Interviewer: What is the target, and where does the binder sit?

Designer: It is ribonuclease VapC46 from Pirellulaceae. The site spans helices and neighbouring loops, with hydrophobic side chains flanked by arginines. A 73-residue minibinder meets it with two helices and their connecting loop.

Interviewer: The target sequence is: MTNAIYWDTSALLKLYAPETDSSDYRRLLISKPEPIAISTLHFVELYYALVAKECRGEIQPGAAKLLFQSFRRHVDERRYMSIEVDAKATAFSCQILDQCMGIANPIPLRSLDGLHLGPMKSAGVTQLVAADLRMKHAAQAVSFAIIDP

The starting binder is: MKEELKLIKEQEKFLKSMFADLKKIAKKLGGKNLGFSEDEIDKEYEEIMKYRKKFNKKYKKKEKKKKKKKKKK

A model of the two together, with the target as the first chain:
Amino acid sequence: MTNAIYWDTSALLKLYAPETDSSDYRRLLISKPEPIAISTLHFVELYYALVAKECRGEIQPGAAKLLFQSFRRHVDERRYMSIEVDAKATAFSCQILDQCMGIANPIPLRSLDGLHLGPMKSAGVTQLVAADLRMKHAAQAVSFAIIDP
Amino acid sequence: MKEELKLIKEQEKFLKSMFADLKKIAKKLGGKNLGFSEDEIDKEYEEIMKYRKKFNKKYKKKEKKKKKKKKKK
């Protein structure tokens, strides 16, 4: 088991761009000794989310790129535990869907949600910070712990 | 114990780096268009550091309690 806490993209976004609950997530960051785990997916999803915020006028033109550059620098500085989405991780993503569909009240996990959970399993990361309820329910169903701010 | 505090201190440095970047970006792009001003960034930083002080105090109190129990063995 690896002593890290995986943050999904919606939770990670709160650290880089202002949202009403960003303070809660910043406090969570400094209350835990475990490093934040991310995967290859964050390099795409975070940028898409930042660009969407910019398009909605929530951050000014040019901010999305600069904020994403800040994220990239933090990755380069090894502030994150980076997990590759490789063949092992994607196989686990499919197994997690099977587990979610095999319980009494099936959880029809979306593919991108499963692509976050698979890398967690392959790396032995069992703790999740997420804002999405479907993601949380799926993670609980496969015995991952949910960390709330 | 010493390693856990070290790791928590590294998380504090990480957060400070994020705030430093936010201030640079707000200054470069001007005004409040990053969602908050430089003054609002400074205010948020101060509030987080107050929380950090409370957390550190609570953590040190917990560690003193552990040491006291260990010595009584």

What kind of evidence do we have?

Designer: Every structure and every effect on binding is a computational prediction, not a measurement. Each mutant is compared with the parent sequence, meaning the best design so far, and only beneficial changes carry forward.

Interviewer: What does Y51Q do in the binder's second helix?

Designer: It is predicted to be neutral. Tyrosine rests against target R27 and I30, whereas glutamine hydrogen-bonds to R27. Binder I48 picks up the I30 contact, which may compensate.

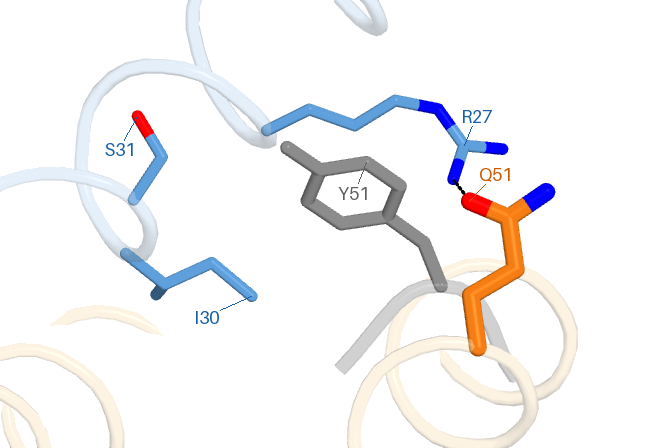
Y51Q beside target R27, I30 and S31, with the old side chain gray, the new one orange and target residues blue. Dashes in these pictures mark polar contacts in a single prediction; only those that persist from model to model count as bonds in the text.

Interviewer: And L15D, in the first helix?

Designer: That is predicted to be deleterious. Leucine lies against target R26, L29 and I30, but aspartate only grazes L29 and I30. A short, charged side chain probably suits this hydrophobic patch poorly.

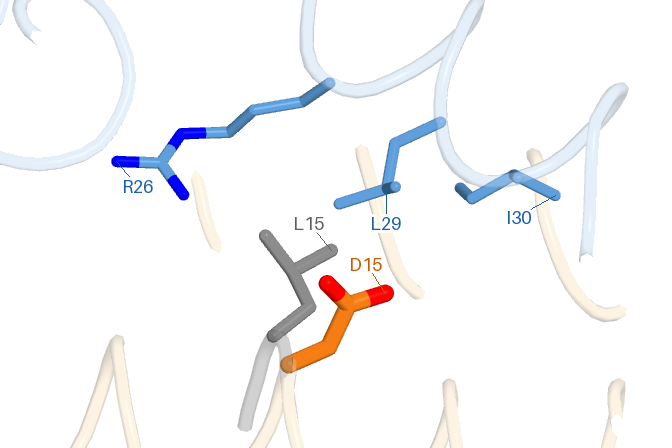
L15D with target R26, L29 and I30.

Interviewer: What about L15I, F19H and I48L, across both helices?

Designer: The combination is predicted to be deleterious. Binder I15 loses target I30, and H19 lacks phenylalanine's contact with target R26, while L48 still meets R26 and R27. Poorer packing along the first helix may be responsible, though no substitution is isolated.

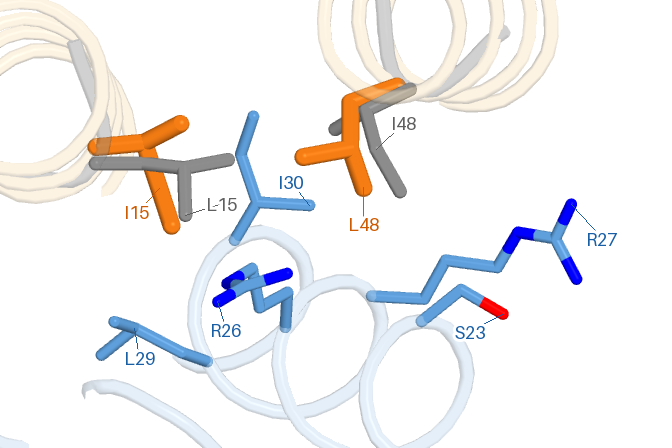
I48L and L15I with target R26, R27, L29 and I30.

Interviewer: How does N33L fare in the loop?

Designer: It is predicted to be neutral. Asparagine sits against target Q60, while leucine merely brushes Q60, A63 and L67. A backbone hydrogen bond to Q60 passes from binder L29 to L34, suggesting an even exchange.

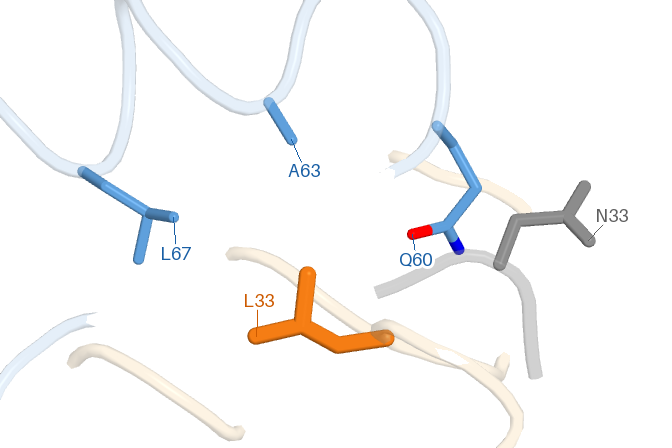
N33L near target Q60, A63 and L67, with the old binder laid onto the new pose.

Interviewer: And M18P, within the first helix?

Designer: It is predicted to be strongly deleterious. Methionine nestles among target L15, L29 and H74; with proline, the binder cannot be placed reliably. Proline lacks the backbone NH that helical hydrogen bonding needs, so it probably disrupts both helix and packing.

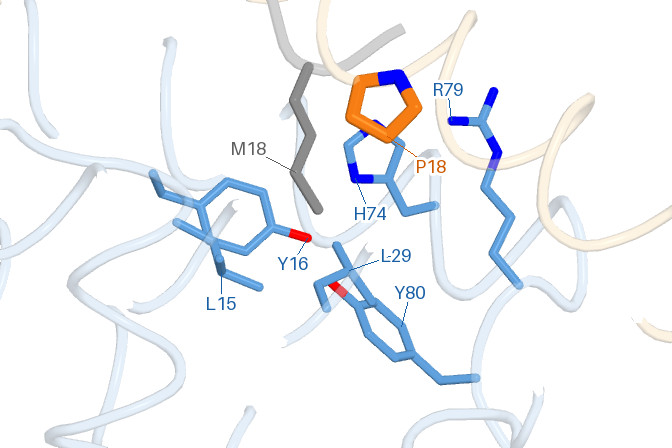
M18P with target L15, Y16, L29 and H74.

Interviewer: Back in the loop, what does N33S do?

Designer: The predicted effect is neutral. Serine stays against target Q60, and their backbones form a hydrogen bond. Binder L29 meanwhile loses its hold on Q60, perhaps cancelling the gain.

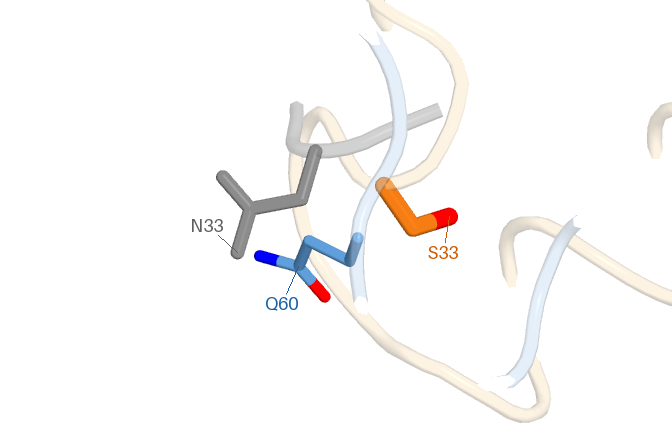
N33S beside target Q60.

Interviewer: What about L22Q, in the first helix?

Designer: It is predicted to be beneficial and joins the parent sequence. Leucine hardly reaches target Y16, R26 and L67. Glutamine lies against target Y16 and hydrogen-bonds to the backbone of target L15 and Y16, so its amide seems to satisfy polar groups that leucine cannot. Binder M18 also gains target Y16, and binder F36 engages target I59 and Q60.

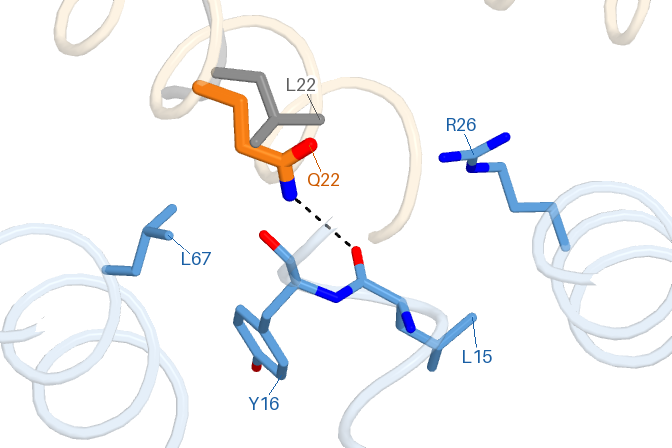
L22Q with target L15, Y16, R26 and L67.

Interviewer: How do E10F, L15V and E44R fare together?

Designer: They are predicted to be deleterious. In the first helix, F10 replaces a salt bridge to target R79 with packing, and the smaller V15 loses target R26. In the second, R44 puts positive charge beside R26, where glutamate forms a salt bridge. Any of these could contribute.

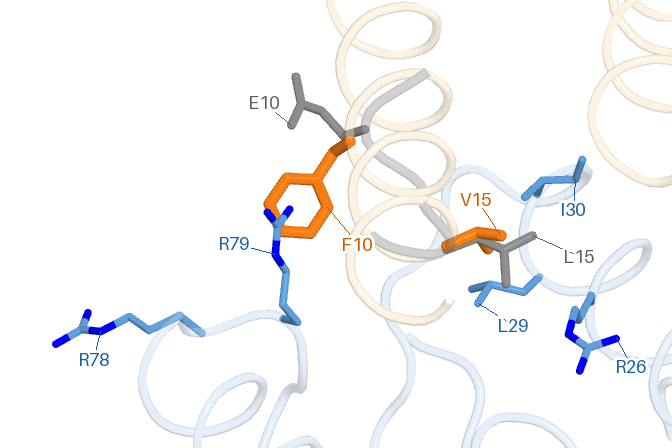
L15V and E10F with target R26, L29, I30 and R79.

Interviewer: And K13W, I25Y and L29Q, along the first helix?

Designer: This mutant is predicted to be strongly deleterious. Position 13 only skims target R79 either way. Y25 trades target L67 for A63, and Q29 gives up target A63 and L66. Binder F36 also loses target I59 and Q60. Disturbed hydrophobic packing near the loop is a plausible cause.

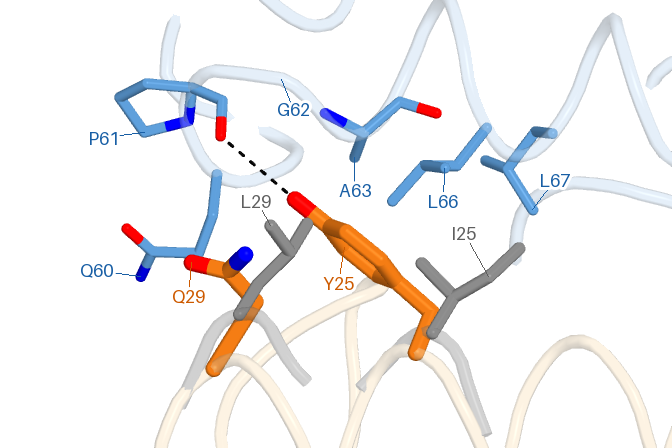
I25Y and L29Q with target Q60, A63, L66 and L67.

Interviewer: What happens with L15V, M18K and K28D in that helix?

Designer: They are predicted to be strongly deleterious. V15 loses target R26, and D28 loses a faint contact with target L66. K18 hydrogen-bonds to target Y16 and Y80, but brings charge into methionine's largely nonpolar surroundings. Those bonds may not repay the cost of shedding water, although lysine's share is uncertain.

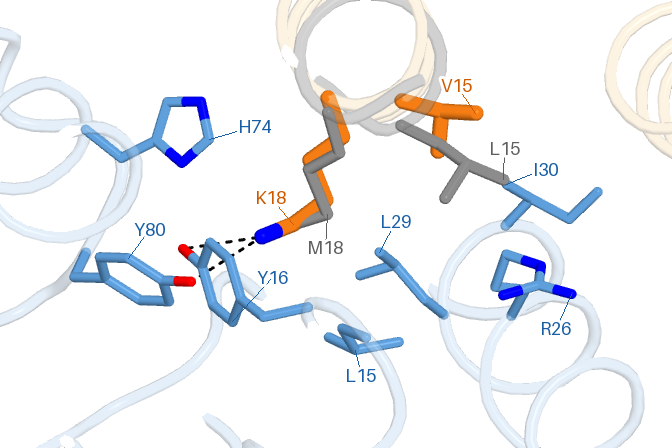
M18K and L15V with target L15, Y16, R26, H74 and Y80.

Interviewer: What about K13L and L15K, with G31A in the loop?

Designer: The prediction is strongly deleterious, with no dependable arrangement of the complex. In the parent sequence, K13 and G31 scarcely meet the target, while L15 covers target R26, L29 and I30. That makes L15K the likeliest suspect, without proving it.

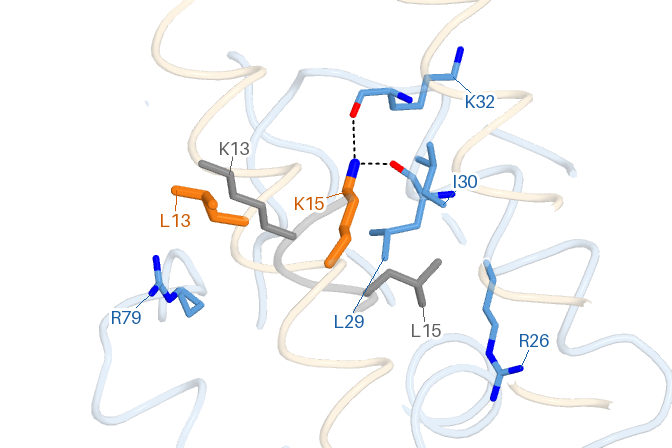
L15K and K13L with target R26, L29, I30 and R79.

Interviewer: And E10R, F14Y and S17D, in the first helix?

Designer: Together they are predicted to be neutral. R10 loses the salt bridge to target R79, while D17 forms one in place of serine's hydrogen bonds to target R73 and H74. Y14 leaves target L29, H74 and Y80 but adds a backbone hydrogen bond to R79. The new contacts may offset the losses.

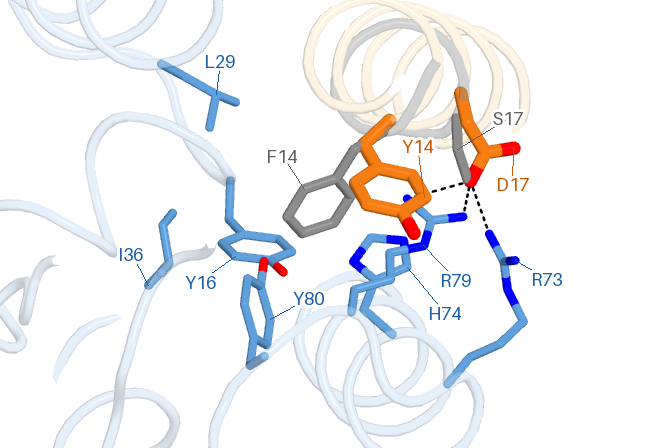
F14Y and S17D with target L29, R73, H74, R79 and Y80.

Interviewer: How about I8D, F14V and S17E, in the same stretch?

Designer: This set is predicted to be strongly deleterious. D8 loses isoleucine's packing against target S31 and P33, and V14 retains only target R79. E17 forms a salt bridge with R79 but approaches the negative target E77. Lost packing and repulsion could both matter.

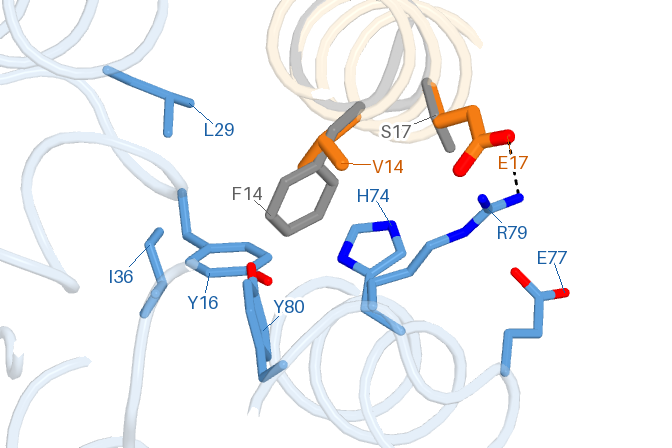
F14V and S17E with target L29, H74, E77, R79 and Y80.

Interviewer: What do L15K, Q22R and I25T do?

Designer: They are predicted to be strongly deleterious. They replace first-helix residues that cover target L29 and I30, bond to the target backbone, and meet target L66 and L67, respectively. The mutant's placement is too uncertain for new contacts to explain the result.

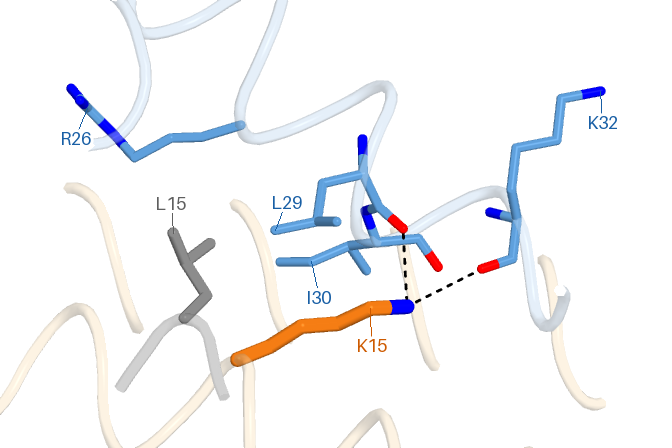
L15K with target R26, L29, I30 and K32.

Interviewer: And E47K, I48D and R52A, in the second helix?

Designer: The trio is predicted to be beneficial, and all enter the parent sequence. Where isoleucine offers only packing, D48 forms salt bridges with target R26 and R27. K47 just reaches R27, and A52 largely gives up target I30, which binder E12 now contacts. Charge pairing looks helpful, but this mutant cannot assign the credit.

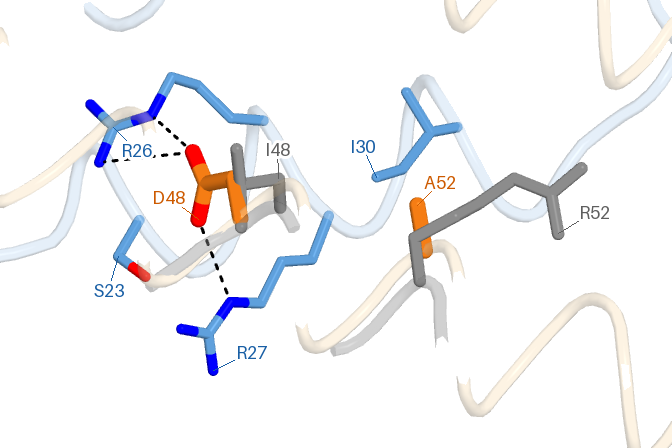
I48D and R52A with target S23, R26, R27 and I30.

Interviewer: What does the reversal D48I do alone?

Designer: It is predicted to be neutral, so D48 stays. Isoleucine exchanges the salt bridges for packing against target S23 and R26. The bridges therefore seem dispensable, and the preceding gain may owe something to E47K or R52A, though their contacts do not show why.

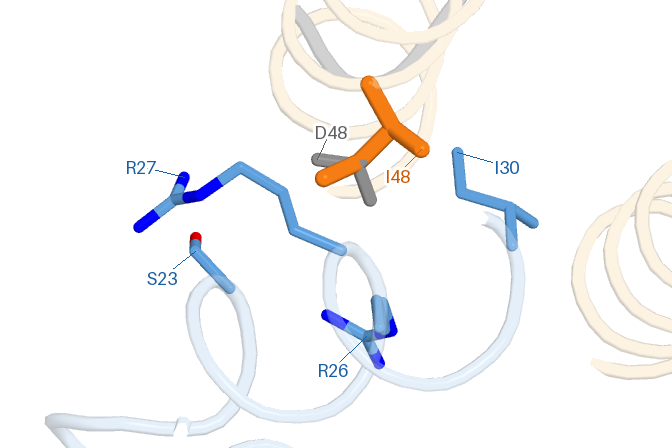
D48I with target S23, R26, R27 and I30.

Interviewer: And Q22F, in the first helix?

Designer: That substitution is predicted to be deleterious. Phenylalanine lies against target Y16 and L67, but its ring cannot make glutamine's hydrogen bonds to the target backbone. Since leucine also trails glutamine, polar bonding appears more useful here than hydrophobic bulk.

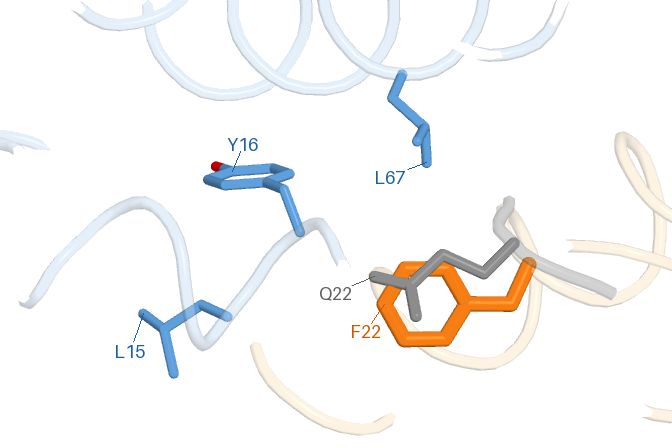
Q22F with target L15, Y16 and L67.

Interviewer: What about E4R, L7K and E12A, near the binder's N-terminus?

Designer: Their predicted effect is neutral. R4 and K7 preserve the packing against target P33, presumably through their long carbon chains. R4 adds a salt bridge to target E34, while A12 mostly loses target I30.

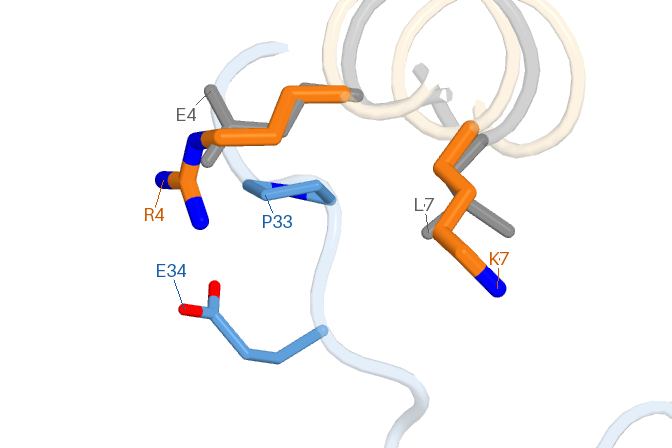
E4R and L7K with target P33 and E34.

Interviewer: How do K13Y, F14N and E44Q fare, across both helices?

Designer: They are predicted to be neutral. Y13 loses a marginal contact with target R79. N14 abandons phenylalanine's broad packing but stays against R79, adding a backbone hydrogen bond, and binder S17 switches to R79 too. Q44 replaces the salt bridge to target R26 with a hydrogen bond. These polar contacts may compensate.

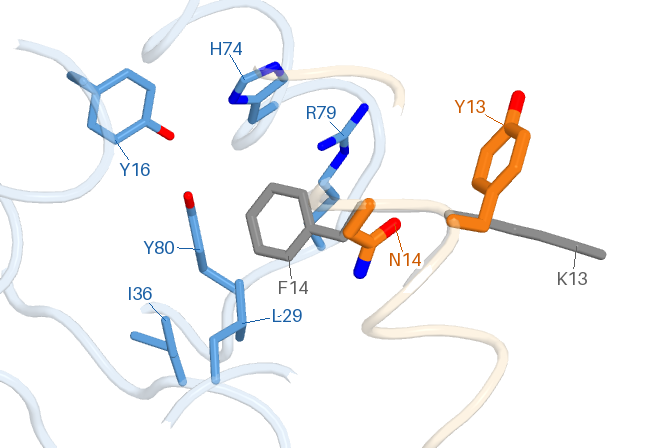
F14N and K13Y with target L29, H74, R79 and Y80.

Interviewer: Which design is best overall?

Designer: The one carrying L22Q, E47K, I48D and R52A. It is predicted to be far better than the start, and its interface is modelled with confidence.

Its sequence is: MKEELKLIKEQEKFLKSMFADQKKIAKKLGGKNLGFSEDEIDKEYEKDMKYAKKFNKKYKKKEKKKKKKKKKK

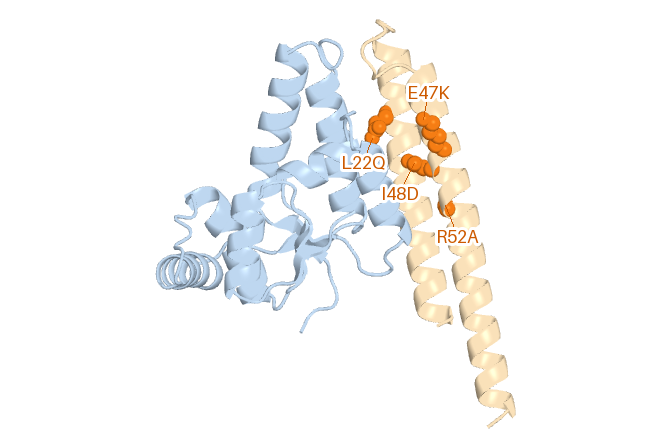
The whole final complex, with the target pale blue, the binder pale orange and side chains that differ from the start as orange spheres.

Interviewer: So what does this target want from a binder?

Designer: The predictions favor a hydrophobic face on the first helix: binder L15 against target L29 and I30, binder M18 among target L15, Y16 and H74, and binder I25 and L29 against target A63 and L66. Support for that last pair comes only from combined substitutions. Within this face, they favor glutamine at position 22, bonding to the target backbone.

On the second helix, they favor K47, D48 and A52 as a group, although isoleucine serves about as well at 48. Glutamate or glutamine at binder position 44 suits target R26. Binder positions 4, 7, 33 and 51 accept the alternatives tried, and F14 can give way to tyrosine or asparagine in mutants that form new polar contacts with target R79.

The predictions argue against charge at binder position 15, proline at 18 and hydrophobic replacements at 22. Less certainly, they disfavor lysine at 18, arginine at 44, and isoleucine or valine in place of the binder's L15.